# Mutating a minibinder against a bacterial DNA repair protein

The starting design is a 64-residue minibinder that lays its second and third helices against a bacterial methylated-DNA--protein-cysteine methyltransferase.

Target sequence: MPTLISTEIETPIGIMLAAAYTQSEDAALVYADFIDKPKMRQSIEETLEKYYQCRLRVGQTPLLQETQSQLEDYFCGKLRAFRLSLAPPGTVFQRTVWDLLKQIPYGETWTYSQQAALYGKPSALRAVAAANGKNPLSIIVPCHRVIGKNGALTGYSGGLERKAFLLDLEQRFK

Starting binder sequence: MSKTEKLFKKFLKEFEEWKKERKKEGKPVDLDAIYKHQREFLSKLDNESFVKVMKKIKKFLNSL

Backbone model:
Amino acid sequence: MPTLISTEIETPIGIMLAAAYTQSEDAALVYADFIDKPKMRQSIEETLEKYYQCRLRVGQTPLLQETQSQLEDYFCGKLRAFRLSLAPPGTVFQRTVWDLLKQIPYGETWTYSQQAALYGKPSALRAVAAANGKNPLSIIVPCHRVIGKNGALTGYSGGLERKAFLLDLEQRFK
Amino acid sequence: MSKTEKLFKKFLKEFEEWKKERKKEGKPVDLDAIYKHQREFLSKLDNESFVKVMKKIKKFLNSL
Repeated sequence: MPTLISTEIETPIGIMLAAAYTQSEDAALVYADFIDKPKMRQSIEETLEKYYQCRLRVGQTPLLQETQSQLEDYFCGKLRAFRLSLAPPGTVFQRTVWDLLKQIPYGETWTYSQQAALYGKPSALRAVAAANGKNPLSIIVPCHRVIGKNGALTGYSGGLERKAFLLDLEQRFK
Repeated sequence: MSKTEKLFKKFLKEFEEWKKERKKEGKPVDLDAIYKHQREFLSKLDNESFVKVMKKIKKFLNSL
């Protein structure tokens, strides 16, 4: 029987909702992003339940505990690369863009133009940027490492102050 | 008292003064403003203090 389990993870820049999907013996993290209001949580939970055709339950799993541990290490400057099984829900295009994001090294940034070019279609800049904004795995899939022209901090779903914090953190411990 | 405790108490004092000033000016104490204030305070610290003080601020802010 598949399970969809979620928990809240406290971070210095807000509470994150994290969700793990387990089918057979394979577990994967499918959501990890900030929740600023209670109704955001409900909307996210409903979306996950619909996608996975599975009731979401609040709880803990070994993967969720490991996710919390790695996030704690990340915010302390001790972890530069996440080692977690990931299965973010999305279209083939979105998942391709998100996989590309994982190649941006800790403490480095790409521009949106560089990202679109590396995707293989410079003309796809707007579509690639939109996919970044739909990233369901904040921090772990590092969309915060993509910046605008001239270093502008635009286009982060968690808010520009969170984006600034994450980039400053990574520069400090690089 | 440890360096970390001194710095954390300094943060708490400045945070309360900052909140009072924003309320006097009719400005909201929203999450963006709080995270900006936290980031500015932490930016002044050495790396060891940053990590230790950040952990204390995290617990405080998440308890609000």

On binder helix 2, Y35 and Q38 hydrogen-bond to the backbone of the target's P12–G14 loop, R39 forms salt bridges with target E161 and D168, and L42 rests on target F165. On helix 3, F50, V51 and M54 cover a largely nonpolar target surface that includes F75, C76, L169 and F173.

Every structure and binding change here is a computed prediction, unconfirmed by measurement.

## Trial 1: F50→I

Which way does predicted affinity move with F50→I?

Result: Sharply downward. In the starting design, this helix 3 ring lies against target L169, R172 and F173. With isoleucine, the binder has no reliable placement, perhaps because a shorter, branched side chain cannot span that patch.

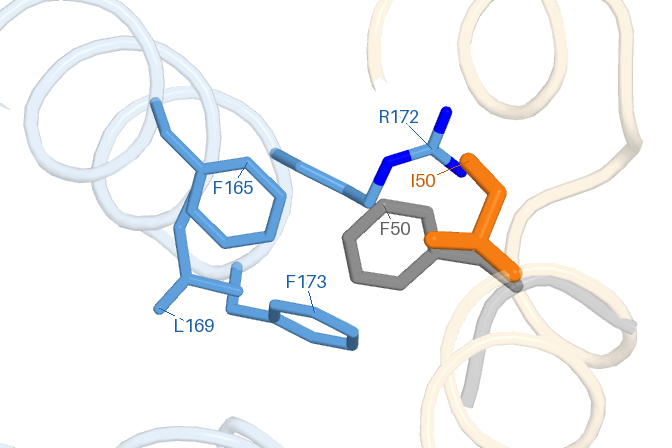
F50→I overlaid on the earlier pose, with the old side chain gray, the new one orange, and target F165, L169, R172 and F173 blue. Throughout, dashed lines are the polar contacts of just the one model drawn; some don't hold up in repeat predictions, and the text doesn't count them.

## Trial 2: V51→F

Is binding gained or reduced with V51→F?

Result: Greatly reduced, the prediction says. V51 on helix 3 fits against target C76 and F173, and the mutant finds no convincing fit. A phenyl ring may be too bulky for that space.

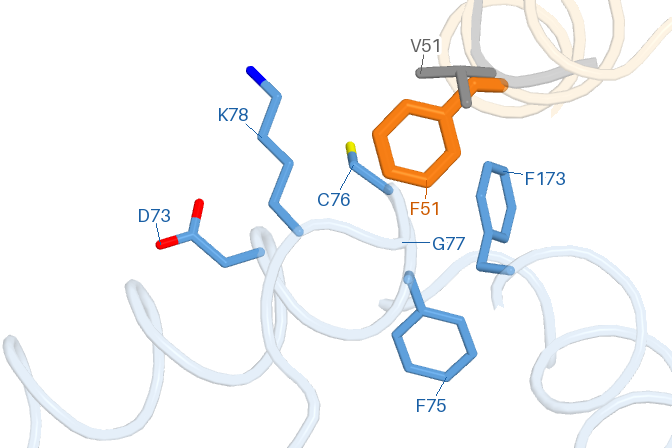
V51→F overlaid on the earlier pose, near target D73, F75, C76, G77, K78 and F173.

## Trial 3: F50→E

Does F50→E hurt binding?

Result: Yes, predicted binding suffers badly. Glutamate could in principle pair with target R172, but no dependable complex emerges. Replacing the ring with a charge beside target L169 and F173 is probably too costly.

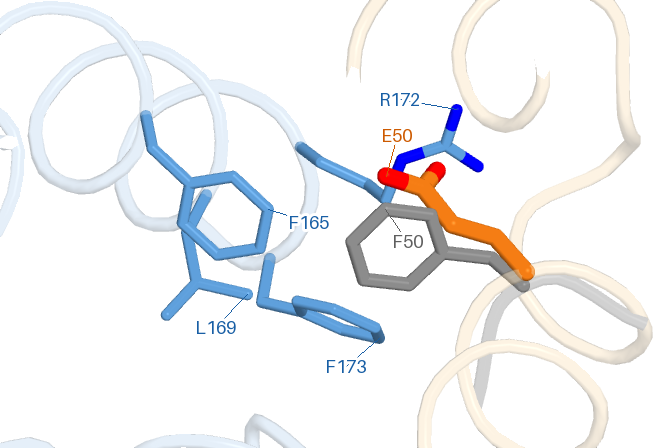
F50→E overlaid on the earlier pose, beside target F165, L169, R172 and F173.

## Trial 4: F50→S

What happens to binding if we go with F50→S?

Result: It is predicted to get much weaker. The binder's position becomes uncertain, and small, polar serine presumably leaves bare the target patch that phenylalanine covers.

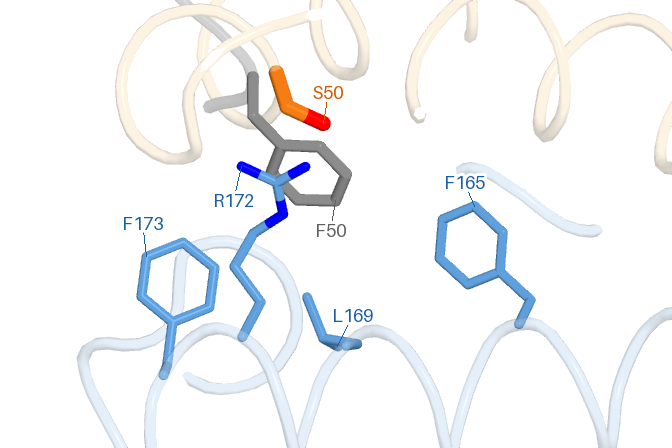
F50→S overlaid on the earlier pose, with target F165, L169, R172 and F173.

## Trial 5: L42→S

Does L42→S weaken or strengthen binding?

Result: It greatly weakens modelled binding. L42 on helix 2 touches target F165 and hydrogen-bonds through its backbone to target R172; the mutant cannot be placed with confidence. Serine has the same backbone, so lost nonpolar packing is the likelier cause. The starting design remains the current lead.

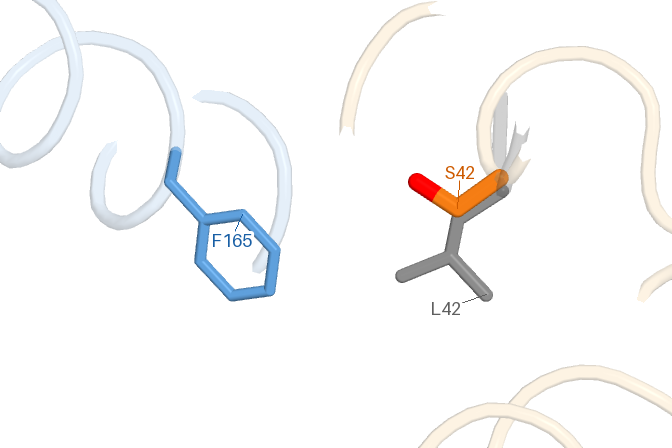
L42→S overlaid on the earlier pose, next to target F165.

## Trial 6: L31→K

In which direction does predicted affinity move with L31→K?

Result: Sharply upward. L31 on helix 2 rests against target D36, and lysine turns that contact into a salt bridge. The charge pairing seems to outweigh having the target's positive R162 nearby. New packing also appears between binder D32 and target E161, binder Q38 and target F165, and binder R39 and target D168. This design becomes the current lead, and K31 carries forward.

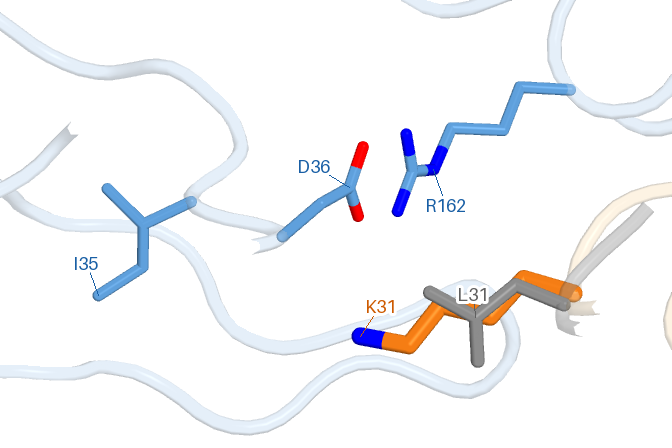
L31→K with target I35, D36 and R162.

## Trial 7: D32→E

Do we gain or lose binding with D32→E?

Result: We lose a great deal of predicted binding. In the current lead, D32 on helix 2 touches target E161, whereas the mutant has no trustworthy bound arrangement. The longer side chain may push the negative charges closer together.

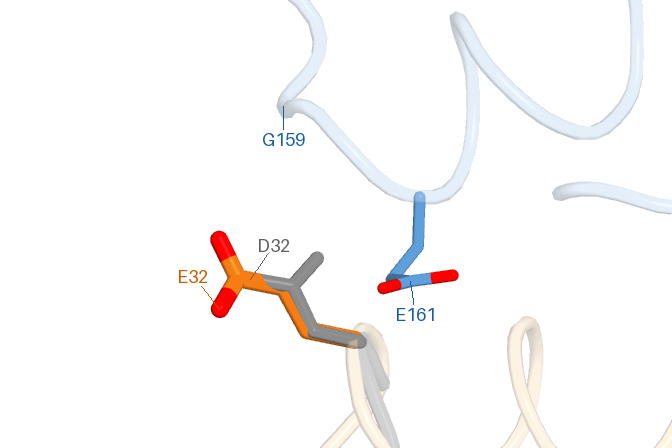
D32→E overlaid on the earlier pose, near target G159 and E161.

## Trial 8: L42→E

Does L42→E harm binding?

Result: Yes, computed binding falls steeply. Leucine's contact with target F165 gives way to an ill-defined interface. A carboxylate probably gains too little from that aromatic surface to repay the cost of shedding water.

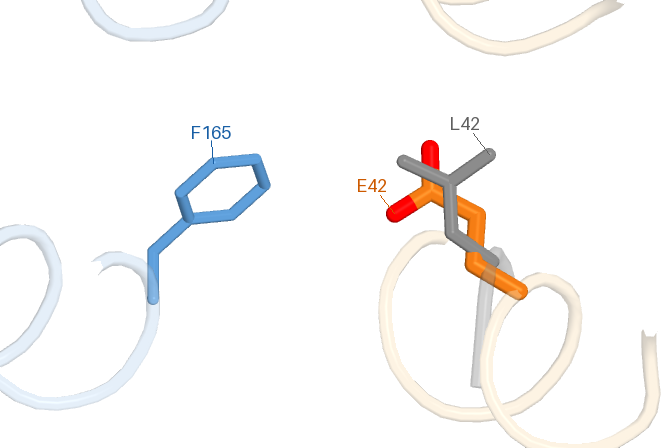
L42→E beside target F165.

## Trial 9: Y35→E

What becomes of binding with Y35→E?

Result: It is expected to be far weaker. Y35 on helix 2 hydrogen-bonds to the backbone of target I13 and G14 while leaning on I13 and R162. Glutamate yields no credible docking, plausibly because it lacks both the reach and the flat ring.

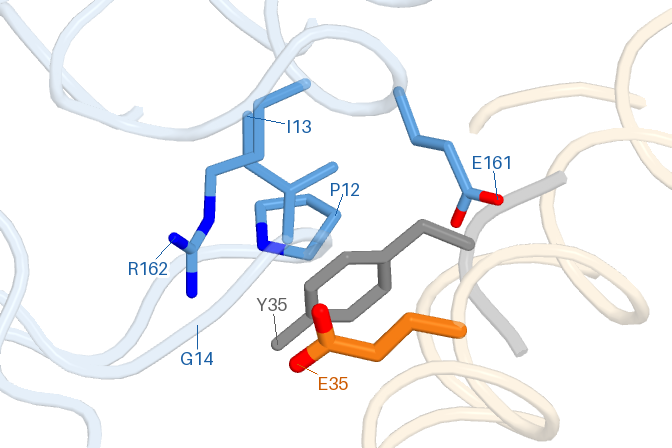
Y35→E among target P12, I13, G14, E161 and R162.

## Trial 10: L42→R

Does L42→R strengthen or weaken the hold on the target?

Result: It severely weakens the predicted hold. Arginine can stack on rings such as target F165, yet this mutant has no clear placement. Taken with serine and glutamate, that suggests the site needs leucine's nonpolar character or shape.

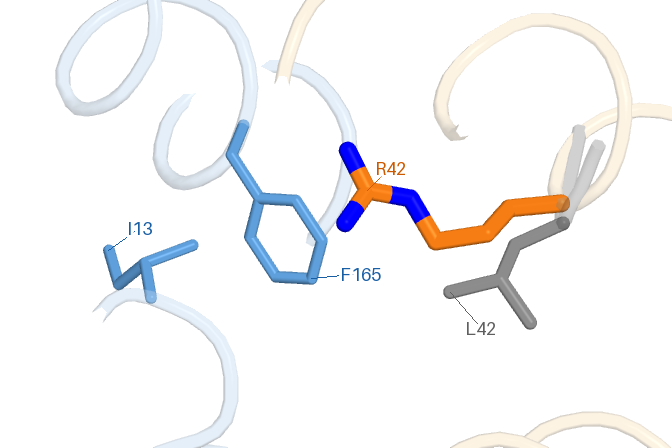
L42→R overlaid on the earlier pose, near target I13 and F165.

## Trial 11: Y35→A

Where does predicted affinity go with Y35→A?

Result: Far downward. Alanine removes the ring and hydroxyl that face the target's I13–G14 loop, leaving the complex in doubt. Since no charge is added this time, losing tyrosine itself probably explains both drops at this position.

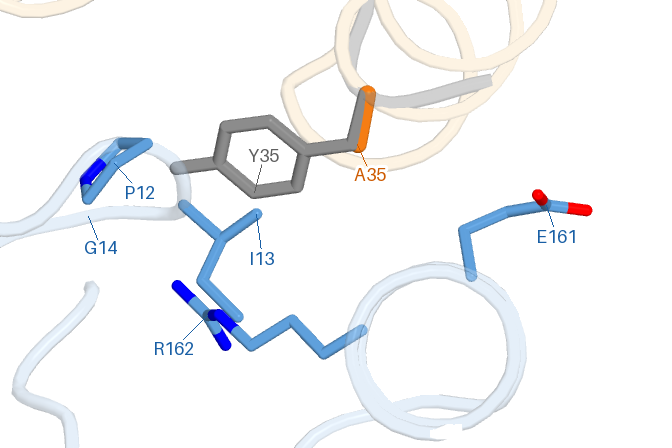
Y35→A overlaid on the earlier pose, with target P12, I13, G14, E161 and R162.

## Trial 12: K36→Y

Is binding increased or reduced with K36→Y?

Result: Heavily reduced, by prediction. K36 on helix 2 lies against target E161, though without a salt bridge, and the tyrosine mutant cannot be positioned reliably. A rigid, neutral ring may suit this acidic neighbour less than flexible lysine does.

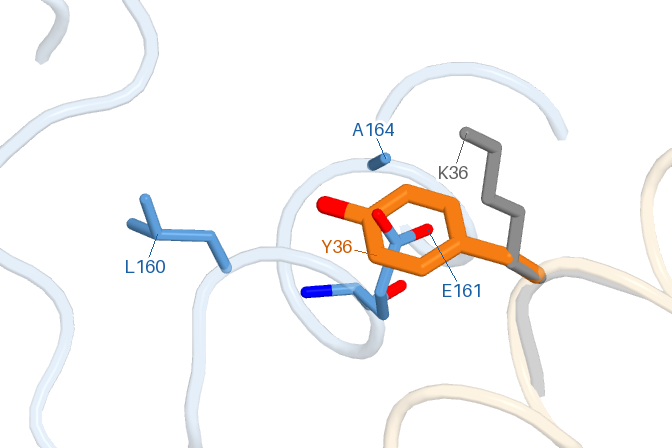
K36→Y overlaid on the earlier pose, beside target L160, E161 and A164.

## Trial 13: K36→R

Does K36→R hurt binding?

Result: Yes, modelled binding is far worse. Arginine keeps the positive charge, yet no secure arrangement replaces lysine's contact with target E161. Charge alone therefore seems insufficient. Both replacements are bulkier than lysine, but the contacts do not settle the cause.

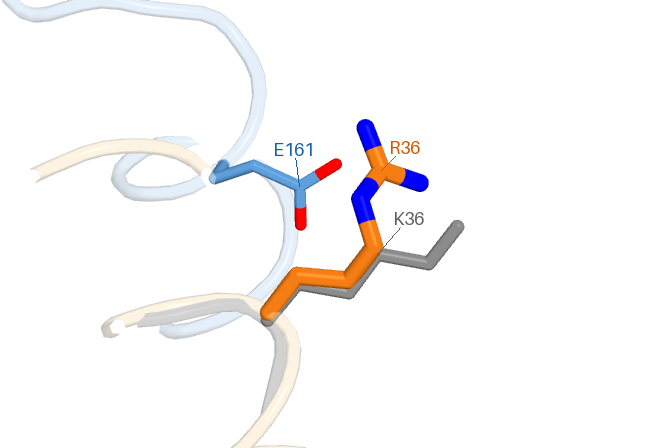
K36→R overlaid on the earlier pose, next to target E161.

## Trial 14: F50→M

What happens to binding if we try F50→M?

Result: Predicted binding gets much weaker. Methionine is nonpolar, but it gives no well-defined fit against target L169, R172 and F173. This patch appears to need more than hydrophobicity.

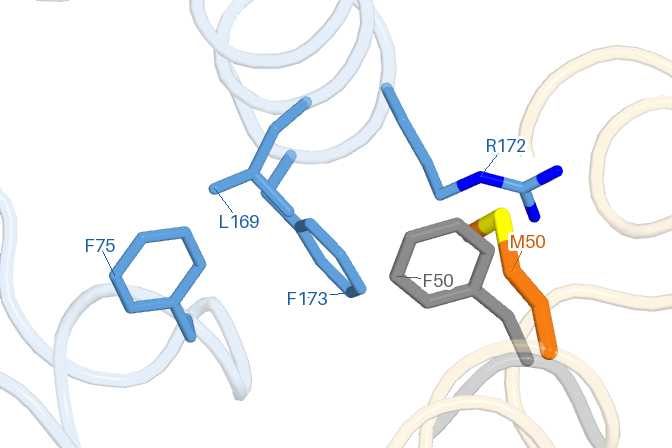
F50→M overlaid on the earlier pose, with target F75, L169, R172 and F173.

## Trial 15: F50→Y

Does F50→Y weaken or strengthen binding?

Result: It strengthens predicted binding. Tyrosine keeps phenylalanine's contacts with target L169, R172 and F173, suggesting that an aromatic ring is what the other replacements lack. Elsewhere, binder S43 gains a backbone hydrogen bond to target R172 and binder M54 meets target F165, while binder D32 loses touch with target E161. The added hydroxyl shows no hydrogen bond to the target, so the benefit may be indirect. Y50 joins K31 in the current lead.

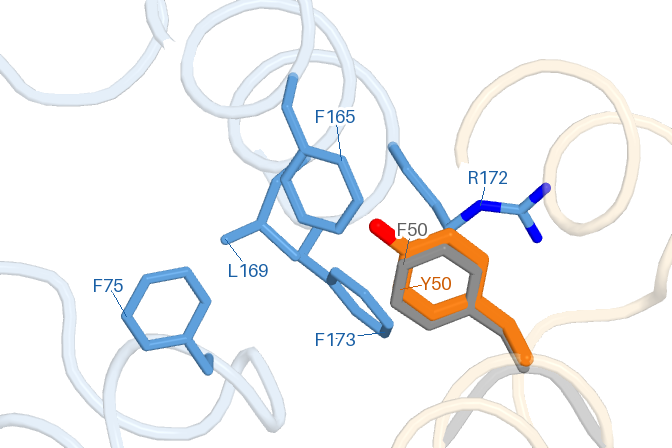
F50→Y among target F75, F165, L169, R172 and F173.

## Trial 16: D30→T

Which way does predicted affinity shift with D30→T?

Result: Nowhere much; it stays about level. Neither aspartate nor threonine at this binder loop position makes lasting contact with the target, which likely explains the indifference. The current lead keeps D30.

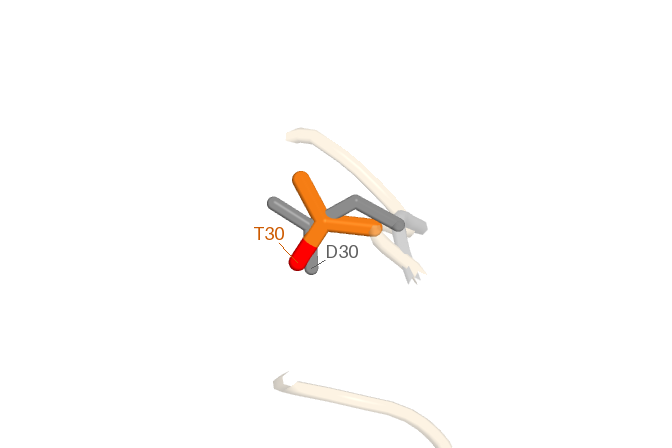
D30→T, with no target residue close enough to draw.

## What this target wants from a binder

The best design overall carries L31→K and F50→Y, and is predicted to bind far better than the start, with a confidently modelled interface.

Final binder sequence: MSKTEKLFKKFLKEFEEWKKERKKEGKPVDKDAIYKHQREFLSKLDNESYVKVMKKIKKFLNSL

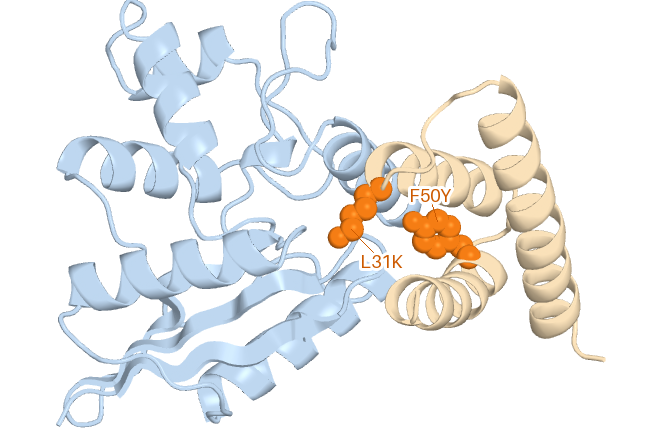
The final complex, with the target pale blue, the binder pale orange, and the side chains from L31→K and F50→Y as orange spheres.

On binder helix 2, the predictions favor lysine at 31 to pair with target D36, tyrosine at 35 to engage the target's I13–G14 loop, and nonpolar leucine at 42 against target F165. On helix 3, they favor an aromatic ring at 50, preferably tyrosine, across target L169, R172 and F173, and compact valine over phenylalanine at 51. Binder Q38, R39, N47, M54, K58 and N62 also line the modelled interface, though no trial tests them.

The predictions argue against shrinking or charging binder positions 35, 42 and 50, and against trading the ring at 50 for an aliphatic side chain. They also favor keeping binder D32 and K36 near target E161, where even mutations that preserve charge sharply lower predicted binding.